A glutamine on one helix of the target, a bacterial DUF721 domain-containing protein, lay where two loops of the starting nanobody met: CDR1 rested against it and CDR3 hydrogen-bonded to it. Binding throughout was predicted from computed structures, and neither the structures nor the outcomes were measured in an assay.

Target sequence: MRSLRELLERAAPPGVLEAARVLQAWEKVAGEDGLRADAEYRSGRLVLSASTSADAQELALRSESLRRRVNQHLGAEVVRELRVRSGTAR

Starting nanobody: QVQLVESGGGLAQAGGSLRLSCAASGRDTNFYLSAWFRQPPGKEREFVAAGGSNMRNTYYADSVKGRFTISRDNAKNTVYLQMNSLKPEDTAVYYCAALKDVLDPDSDEYAYWGQGTQVTVSS

The two are predicted to dock like this:
Amino acid sequence: MRSLRELLERAAPPGVLEAARVLQAWEKVAGEDGLRADAEYRSGRLVLSASTSADAQELALRSESLRRRVNQHLGAEVVRELRVRSGTAR
Amino acid sequence: QVQLVESGGGLAQAGGSLRLSCAASGRDTNFYLSAWFRQPPGKEREFVAAGGSNMRNTYYADSVKGRFTISRDNAKNTVYLQMNSLKPEDTAVYYCAALKDVLDPDSDEYAYWGQGTQVTVSS
């Protein structure tokens, strides 16, 4: 039997594994810095949602550094834009 | 080691609903990808649905879009498949699967499968 990854690559919609990889990379970066934000990824855009405006402002100030570190875990320029919002992601 | 156990299968009538559960037990049950596959009688295993660690990104096979929903209860370490508007062609053994690590491309040891639960939809 083919591995689960191979089955997903062949049969699942495009972007399933890429989105999962981006979210895992984000959780590693967030864990290193003690950051908490809900994350959603689509087509090169990573959106972080913070529970307060102060937390969102802190994340926004660091957004380019965070984007670069996420891409370092991925080994490529997968995340082209990091966007920060207050509240639940949408 | 981690074990995945499906439950909630059974007999349904066309147009009905079932909710499948995939409970994870063992040490370190944090998964970065969870998925449902199914194997209809006499056919190969096919993709149904997938979701990431927080279920903000979800994906569905075209044949189930709008009828099935994947979700997760983190407190229970359980992934669900809500199946609505069931059709006879949804009859299959349903398997949950998960990846514990998606950054390491060379290790299949991070993949886990349940043993399956039968869903039968009568007309």
């Amino acid at each position: 039997m083919r591995s689960l990854r191979e089955l997903l690559e062949r049969a699942a919609p495009p972007g399933v594994l890429e989105a999962a990889r981006v979210l895992q990379a984000w959780e590693k970066v967030a864990g290193e810095d003690g950051l908490r934000a809900d994350a959603e990824y689509r087509s090169g855009r990573l959106v972080l949602s913070a529970s307060t405006s102060a937390d969102a402002q802190e994340l926004a100030l660091r957004s380019e550094s965070l984007r670069r570190r996420v891409n370092q875990h991925l080994g490529a320029e997968v995340v082209r834009e990091l966007r920060v919002r207050s509240g639940t992601a949408r | 080691q981690v074990q995945l156990v499906e439950s909630g299968g059974g007999l349904a009538q066309a147009g009905g609903s079932l909710r499948l559960s995939c409970a994870a037990s063992g040490r370190d049950t944090n998964f970065y990808l969870s998925a449902w596959f199914r194997q209809p009688p006499g056919k190969e295993r096919e993709f149904v649905a997938a979701g990431g660690s927080n279920m903000r990104n979800t994906y569905y096979a075209d044949s189930v879009k709008g009828r099935f929903t994947i979700s997760r209860d983190n407190a229970k370490n359980t992934v669900y498949l809500q199946m609505n508007s069931l059709k006879p062609e949804d009859t299959a053994v349903y398997y949950c699967a998960a990846l514990k690590d998606v950054l390491d491309p060379d290790s299949d040891e991070y993949a886990y499968w349940g043993q399956g639960t039968q869903v039968t939809v009568s007309s």

Residues are numbered sequentially along each chain, not by an antibody scheme. Every swap was in the binder, and each mutant was compared with the parent sequence, the best design up to that point.

## Mutant 1: G52L

Binder G52, in CDR2, had no stable contact with the target. Leucine was predicted to be tolerated, and the parent sequence was kept. The new side chain reached target A19, A20 and L23, but binder L33 and N57 lost hold of those alanines, which may have offset the gain.

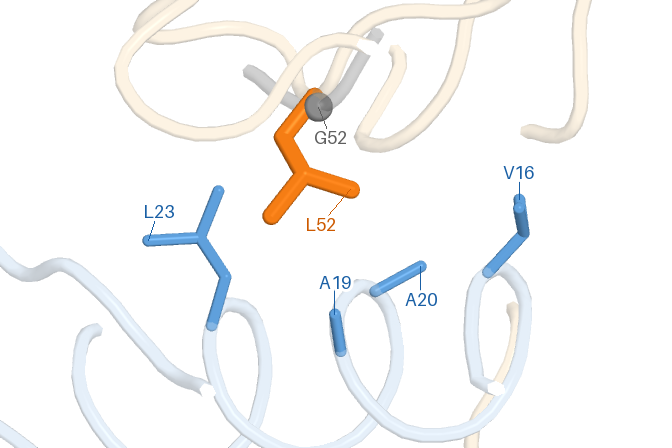
G52L beside target V16, A19, A20 and L23, with the old residue in gray, the new in orange and the target in blue. Here and below, any dashes link polar atoms that lie close in one sampled model; only those that persist from model to model count as bonds in the text.

## Mutant 2: Y32L, D106Y, A111I

Binder Y32 lay against target Q24 and hydrogen-bonded to target E27, binder A111 touched target L4, and binder D106 had no steady partner. Predicted binding was far weaker, and the swaps were dropped. L32 met target A20 and Q24, I111 stayed on target L4, and Y106 remained free. CDR3 lost backbone hydrogen bonds to target R5 and R21, a possible cause that could not be assigned to any one swap.

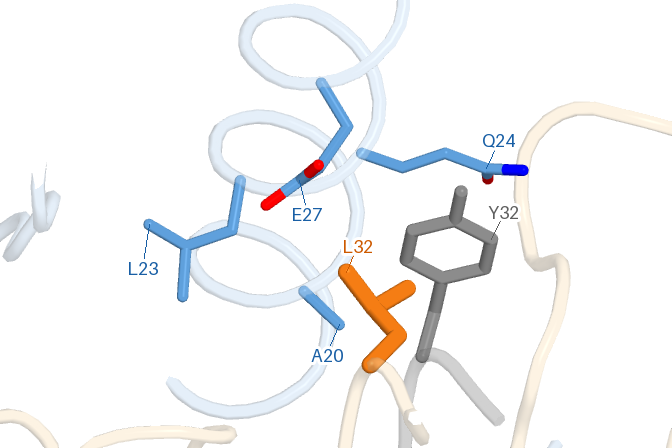
Y32L with target A20, L23, Q24 and E27.

## Mutant 3: V102H

In CDR3, V102 nestled among target A20, R21 and Q24, its backbone hydrogen-bonding to the arginine and glutamine. Histidine was predicted to be severely damaging and was rejected. It engaged only target R21, suggesting that the larger, polar ring could not occupy valine's place against the helix.

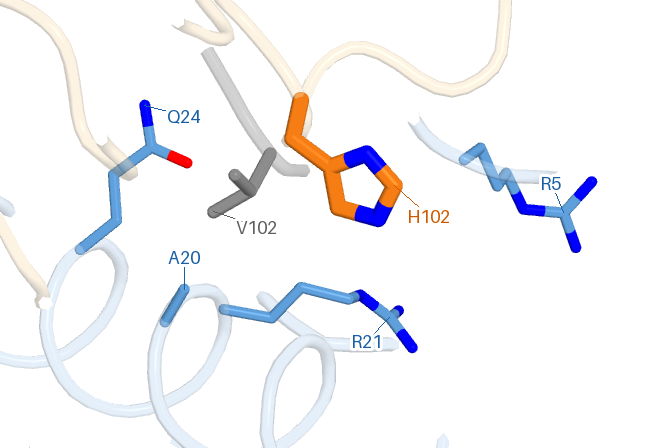
V102H with target R5, A20, R21 and Q24.

## Mutant 4: D106T

D106, also in CDR3, made no lasting target contact. With threonine, predicted affinity was essentially unchanged, and the parent sequence stood. T106 found no partner either, so this position probably contributed little directly.

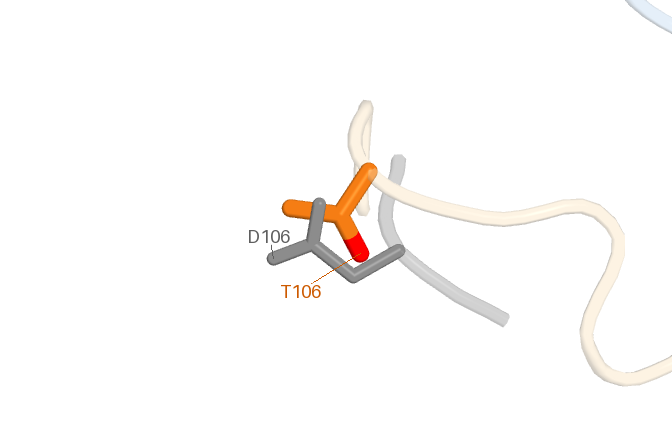
D106T, with no target residue near enough to draw.

## Mutant 5: V102Y

Tyrosine replaced the valine seated against target A20, R21 and Q24. The modelled interaction got much weaker, and valine stayed. Y102 lay against target R5, L17 and R21, keeping the backbone bond to Q24 but losing that to R21. As with histidine, the ring appeared too large for the original niche.

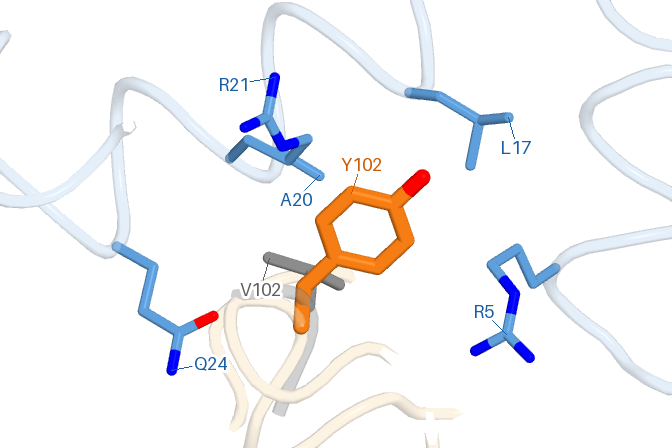
V102Y with target R5, L17, A20, R21 and Q24.

## Mutant 6: F31L, Y32P, S107P

In CDR1, F31 had no steady partner and Y32 engaged target Q24 and E27, while S107 in CDR3 grazed target R5. The combination was predicted to be advantageous and became the parent sequence. L31 remained free, P32 kept contact with target Q24, and P107 settled against target R5. Binder D108 gained a salt bridge to that arginine, a hydrogen bond to its backbone and contact with target S3. Proline restricts backbone motion and may have favored this loop arrangement, although no swap was tested alone.

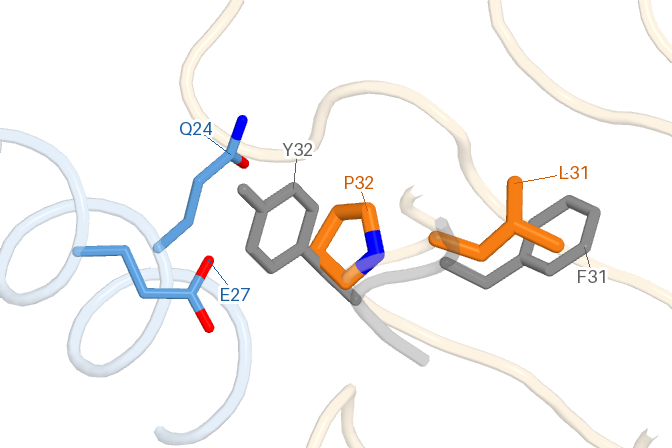
Y32P and F31L with target Q24 and E27.

## Mutant 7: N30Q, P32M, R56H

Binder N30 brushed target E27, P32 touched target Q24, and R56 lay along target D38 and E40, forming a salt bridge with the former. Predicted binding held level, and the swaps were not adopted. Q30 hydrogen-bonded to target E27, M32 retained target Q24, and H56 hydrogen-bonded to target D38. The new polar contacts may have compensated for the lost salt bridge.

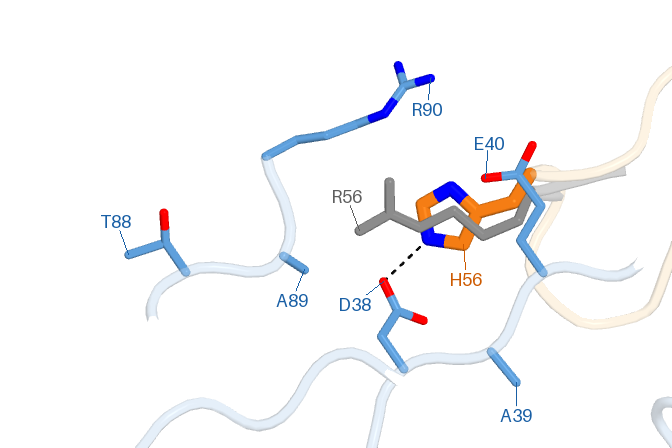
R56H with target D38, A39, E40 and T88 to R90.

## Mutant 8: G52L

Leucine again replaced G52, which still lacked a steady contact in the proline-bearing parent sequence. This mutant was predicted to bind more tightly and was carried forward. L52 covered the nonpolar patch of target A19, A20 and L23, as before, but now binder L33 lost nothing and gained target L8. The value of burying this patch apparently depended on the surrounding loops.

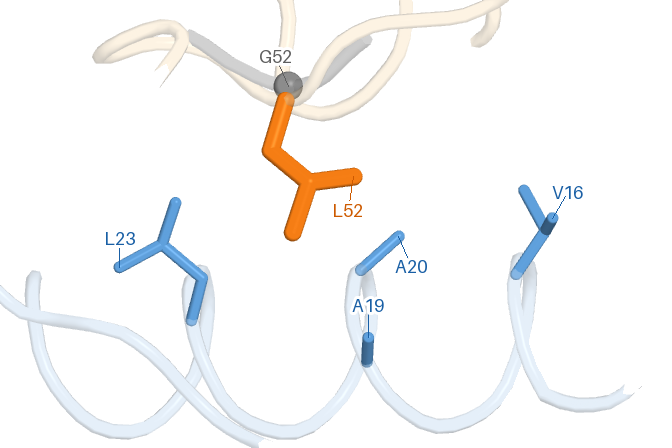
G52L with target V16, A19, A20 and L23.

## Mutant 9: L99I

L99, in CDR3, rested on target L4. Isoleucine was predicted to be tolerated but was not retained. It touched the same leucine, suggesting that either branching pattern supplied adequate nonpolar surface.

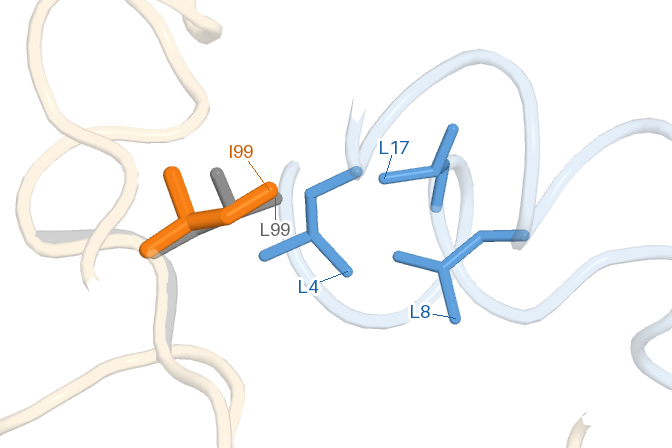
L99I with target L4, L8 and L17.

## Mutant 10: N54F

N54, in CDR2, hydrogen-bonded to the backbone of target A39. Predicted affinity decreased with phenylalanine, and the swap was discarded. F54 only skimmed target E27, while neighboring binder S53 lost its hydrogen bond to that glutamate. The bulky ring may have displaced the loop without finding a surface of its own.

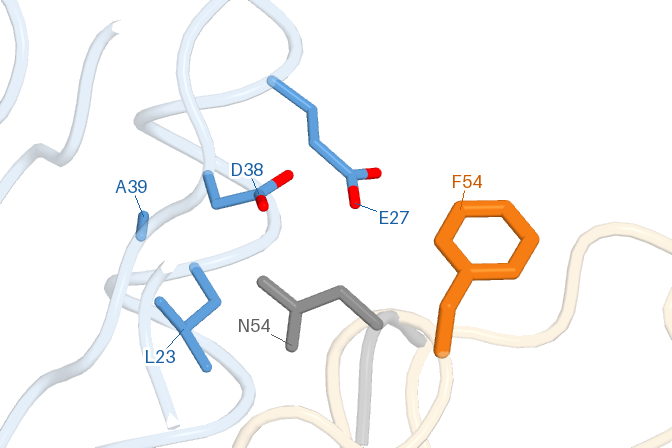
N54F with target L23, E27, D38 and A39.

## Mutant 11: K100L

Binder K100 made only glancing contact with target Q24. The modelled interaction was about as strong with leucine, so the parent sequence remained. L100 was equally peripheral, which probably explains why removing the charge mattered little.

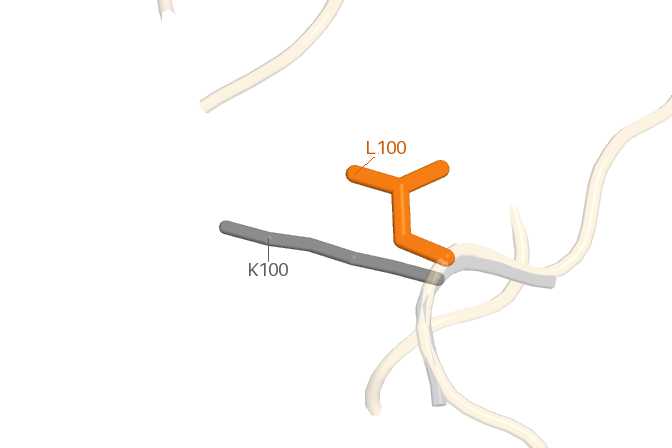
K100L, with no target residue within drawing range.

## Mutant 12: L52R

Binder L52 covered target A19, A20 and L23. The arginine mutant was predicted to bind far more weakly and was rejected. R52 kept target L23 and formed a salt bridge with target E27, but left both alanines. An ion pair was seemingly a poor exchange for covering the nonpolar patch.

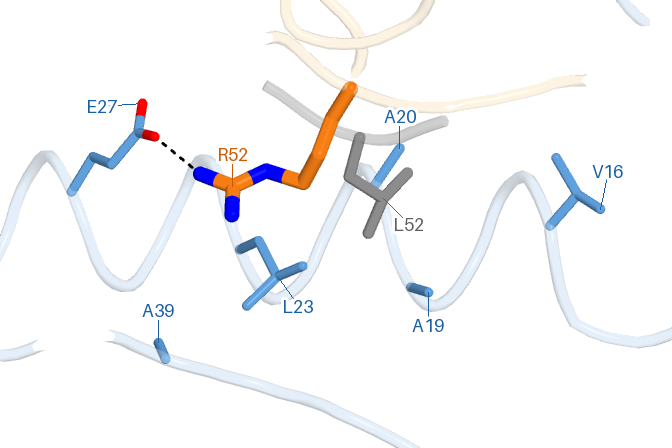
L52R with target A19, A20, L23 and E27.

## Mutant 13: L99I, K100L, E109P

Within CDR3, L99 touched target L4, K100 grazed target Q24, and E109 had no stable partner. Together the swaps were predicted to be tolerated, and none was kept. I99 and L100 reproduced the old contacts and P109 made none, consistent with the neutral result.

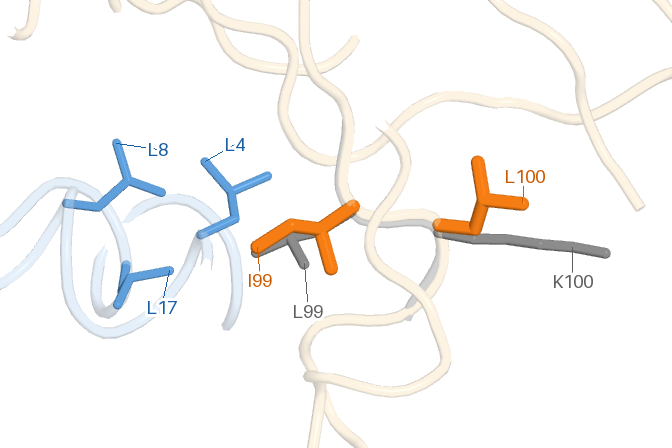
L99I and K100L with target L4, L8 and L17.

## Mutant 14: N54G

This swap removed the side chain that hydrogen-bonded to the backbone of target A39. Predicted binding was stronger, and the mutant became the parent sequence. G54 had no steady contact itself, but binder R56 gained target A39 and binder N57 gained target L23. Since phenylalanine had lost the same hydrogen bond with the opposite outcome, glycine's small size or backbone freedom probably let CDR2 settle closer.

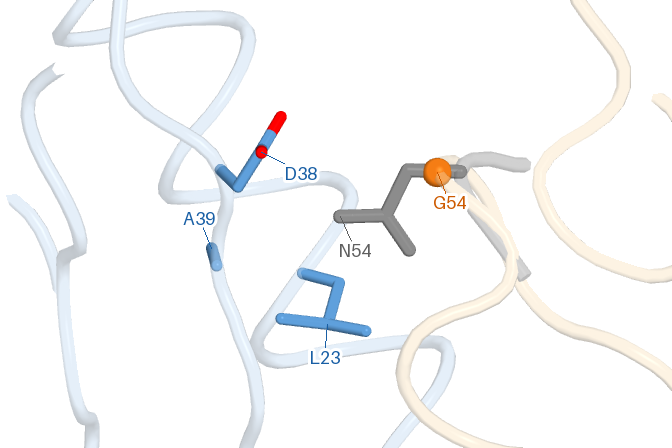
N54G with target L23, D38 and A39.

## Mutant 15: A98S

A98, at the base of CDR3, scarcely reached target L4. Serine left predicted affinity about the same and was not adopted. The contacts were unchanged, suggesting room for a hydroxyl but no use for it.

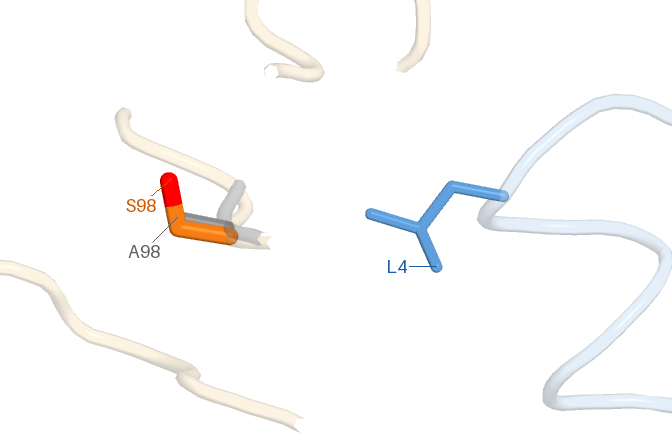
A98S with target L4.

## Mutant 16: L103Y

Binder L103 lay among target R21, Q24, A25 and K28, its backbone hydrogen-bonded to the glutamine. Tyrosine was predicted to be damaging, and leucine stayed. Y103 reached target L74 and hydrogen-bonded to the backbone of target A25, but gave up R21, K28 and the bond to Q24. Binder D108 also lost hydrogen bonds, so the longer side chain may have shifted CDR3.

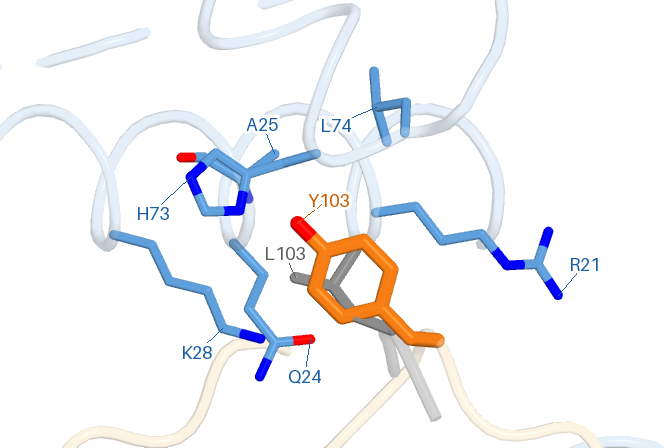
L103Y with target R21, Q24, A25, K28 and L74.

## Mutant 17: L33S, L52F, P107A

Binder L33 touched target L8 and A20, L52 covered target A19, A20 and L23, and P107 by now only brushed target R5. Predicted affinity decreased sharply, and the mutant was discarded. S33 and A107 had no steady contacts, whereas F52 kept the patch and added target V16. Binder N30 and S53 lost their hydrogen bonds to target E27. Loss of nonpolar contact at position 33 or crowding at 52 could have been responsible, but the effects were not separated.

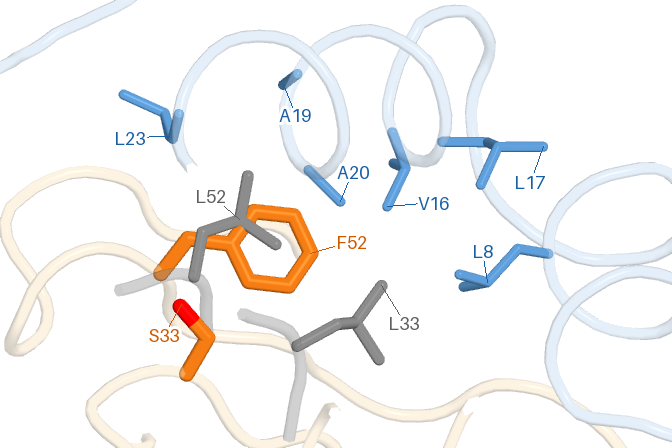
L52F and L33S with target L8, V16, A19, A20 and L23.

## Mutant 18: V102I, D108N, A111V

Binder V102 sat against target A20, R21 and Q24, D108 held target S3 and R5, and A111 touched target L4. The modelled interaction got far weaker, and the parent sequence was kept. I102 added target L17 but lost its backbone bond to target R21, N108 retained only a hydrogen bond to target S3, and V111 stayed on target L4. Weakened attachment to both arginines was a plausible cause, though no single swap could be blamed.

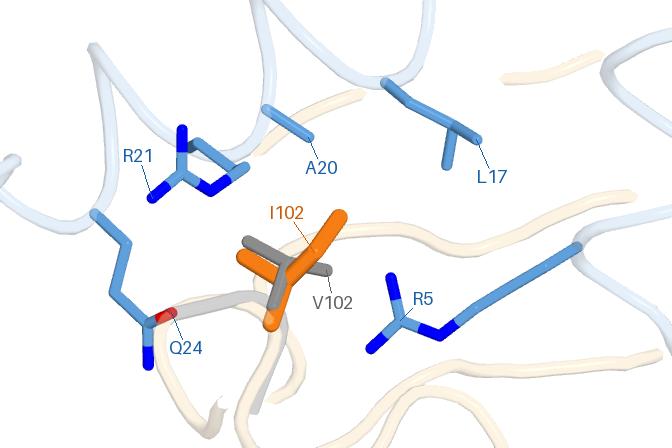
V102I with target R5, L17, A20, R21 and Q24.

## Mutant 19: S53L

S53, in CDR2, hydrogen-bonded to target E27. Leucine was predicted to be tolerated, without displacing the parent sequence. L53 lay against target L23, Q24 and E27, apparently trading the hydrogen bond for surface contact of similar worth.

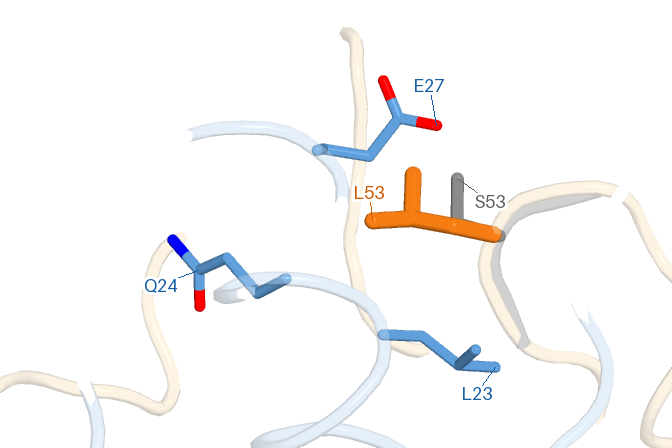
S53L with target L23, Q24 and E27.

## What the predictions favored

The best design carried F31L, Y32P, G52L, N54G and S107P, and was predicted to bind far more tightly than the starting nanobody.

Final sequence: QVQLVESGGGLAQAGGSLRLSCAASGRDTNLPLSAWFRQPPGKEREFVAAGLSGMRNTYYADSVKGRFTISRDNAKNTVYLQMNSLKPEDTAVYYCAALKDVLDPDPDEYAYWGQGTQVTVSS

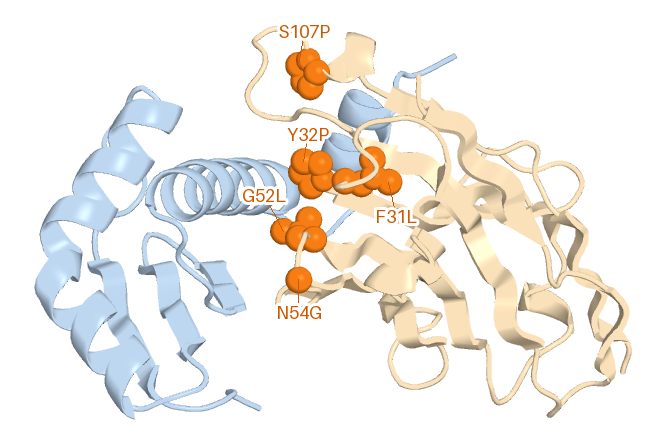
The final complex, with the target in pale blue, the binder in pale orange and side chains that differ from the start as orange spheres.

The predictions favored closely fitting aliphatic side chains along the target helix from A19 to K28: leucine at binder position 52, valine at 102 and leucine at 103, with the CDR3 backbone hydrogen-bonded to target R21 and Q24. Binder L33, F37, F47, L99 and W113 covered the nonpolar surface around target L4, L7 and L8, although the aromatic framework residues were never varied. Opposite charges bordered these surfaces, with binder D108 paired to target R5 and binder R56 to target D38.

Loop shape also appeared to matter. Glycine was favored at binder position 54, as were prolines at 32 and 107 when introduced together with L31, while the swaps tried alone at 53, 98, 99, 100 and 106 made little difference. The predictions argued against rings at binder positions 54, 102 and 103 and against arginine at 52. Less certainly, because the swaps came in groups, they also disfavored losing the nonpolar side chain at 33 or the negative charge at 108.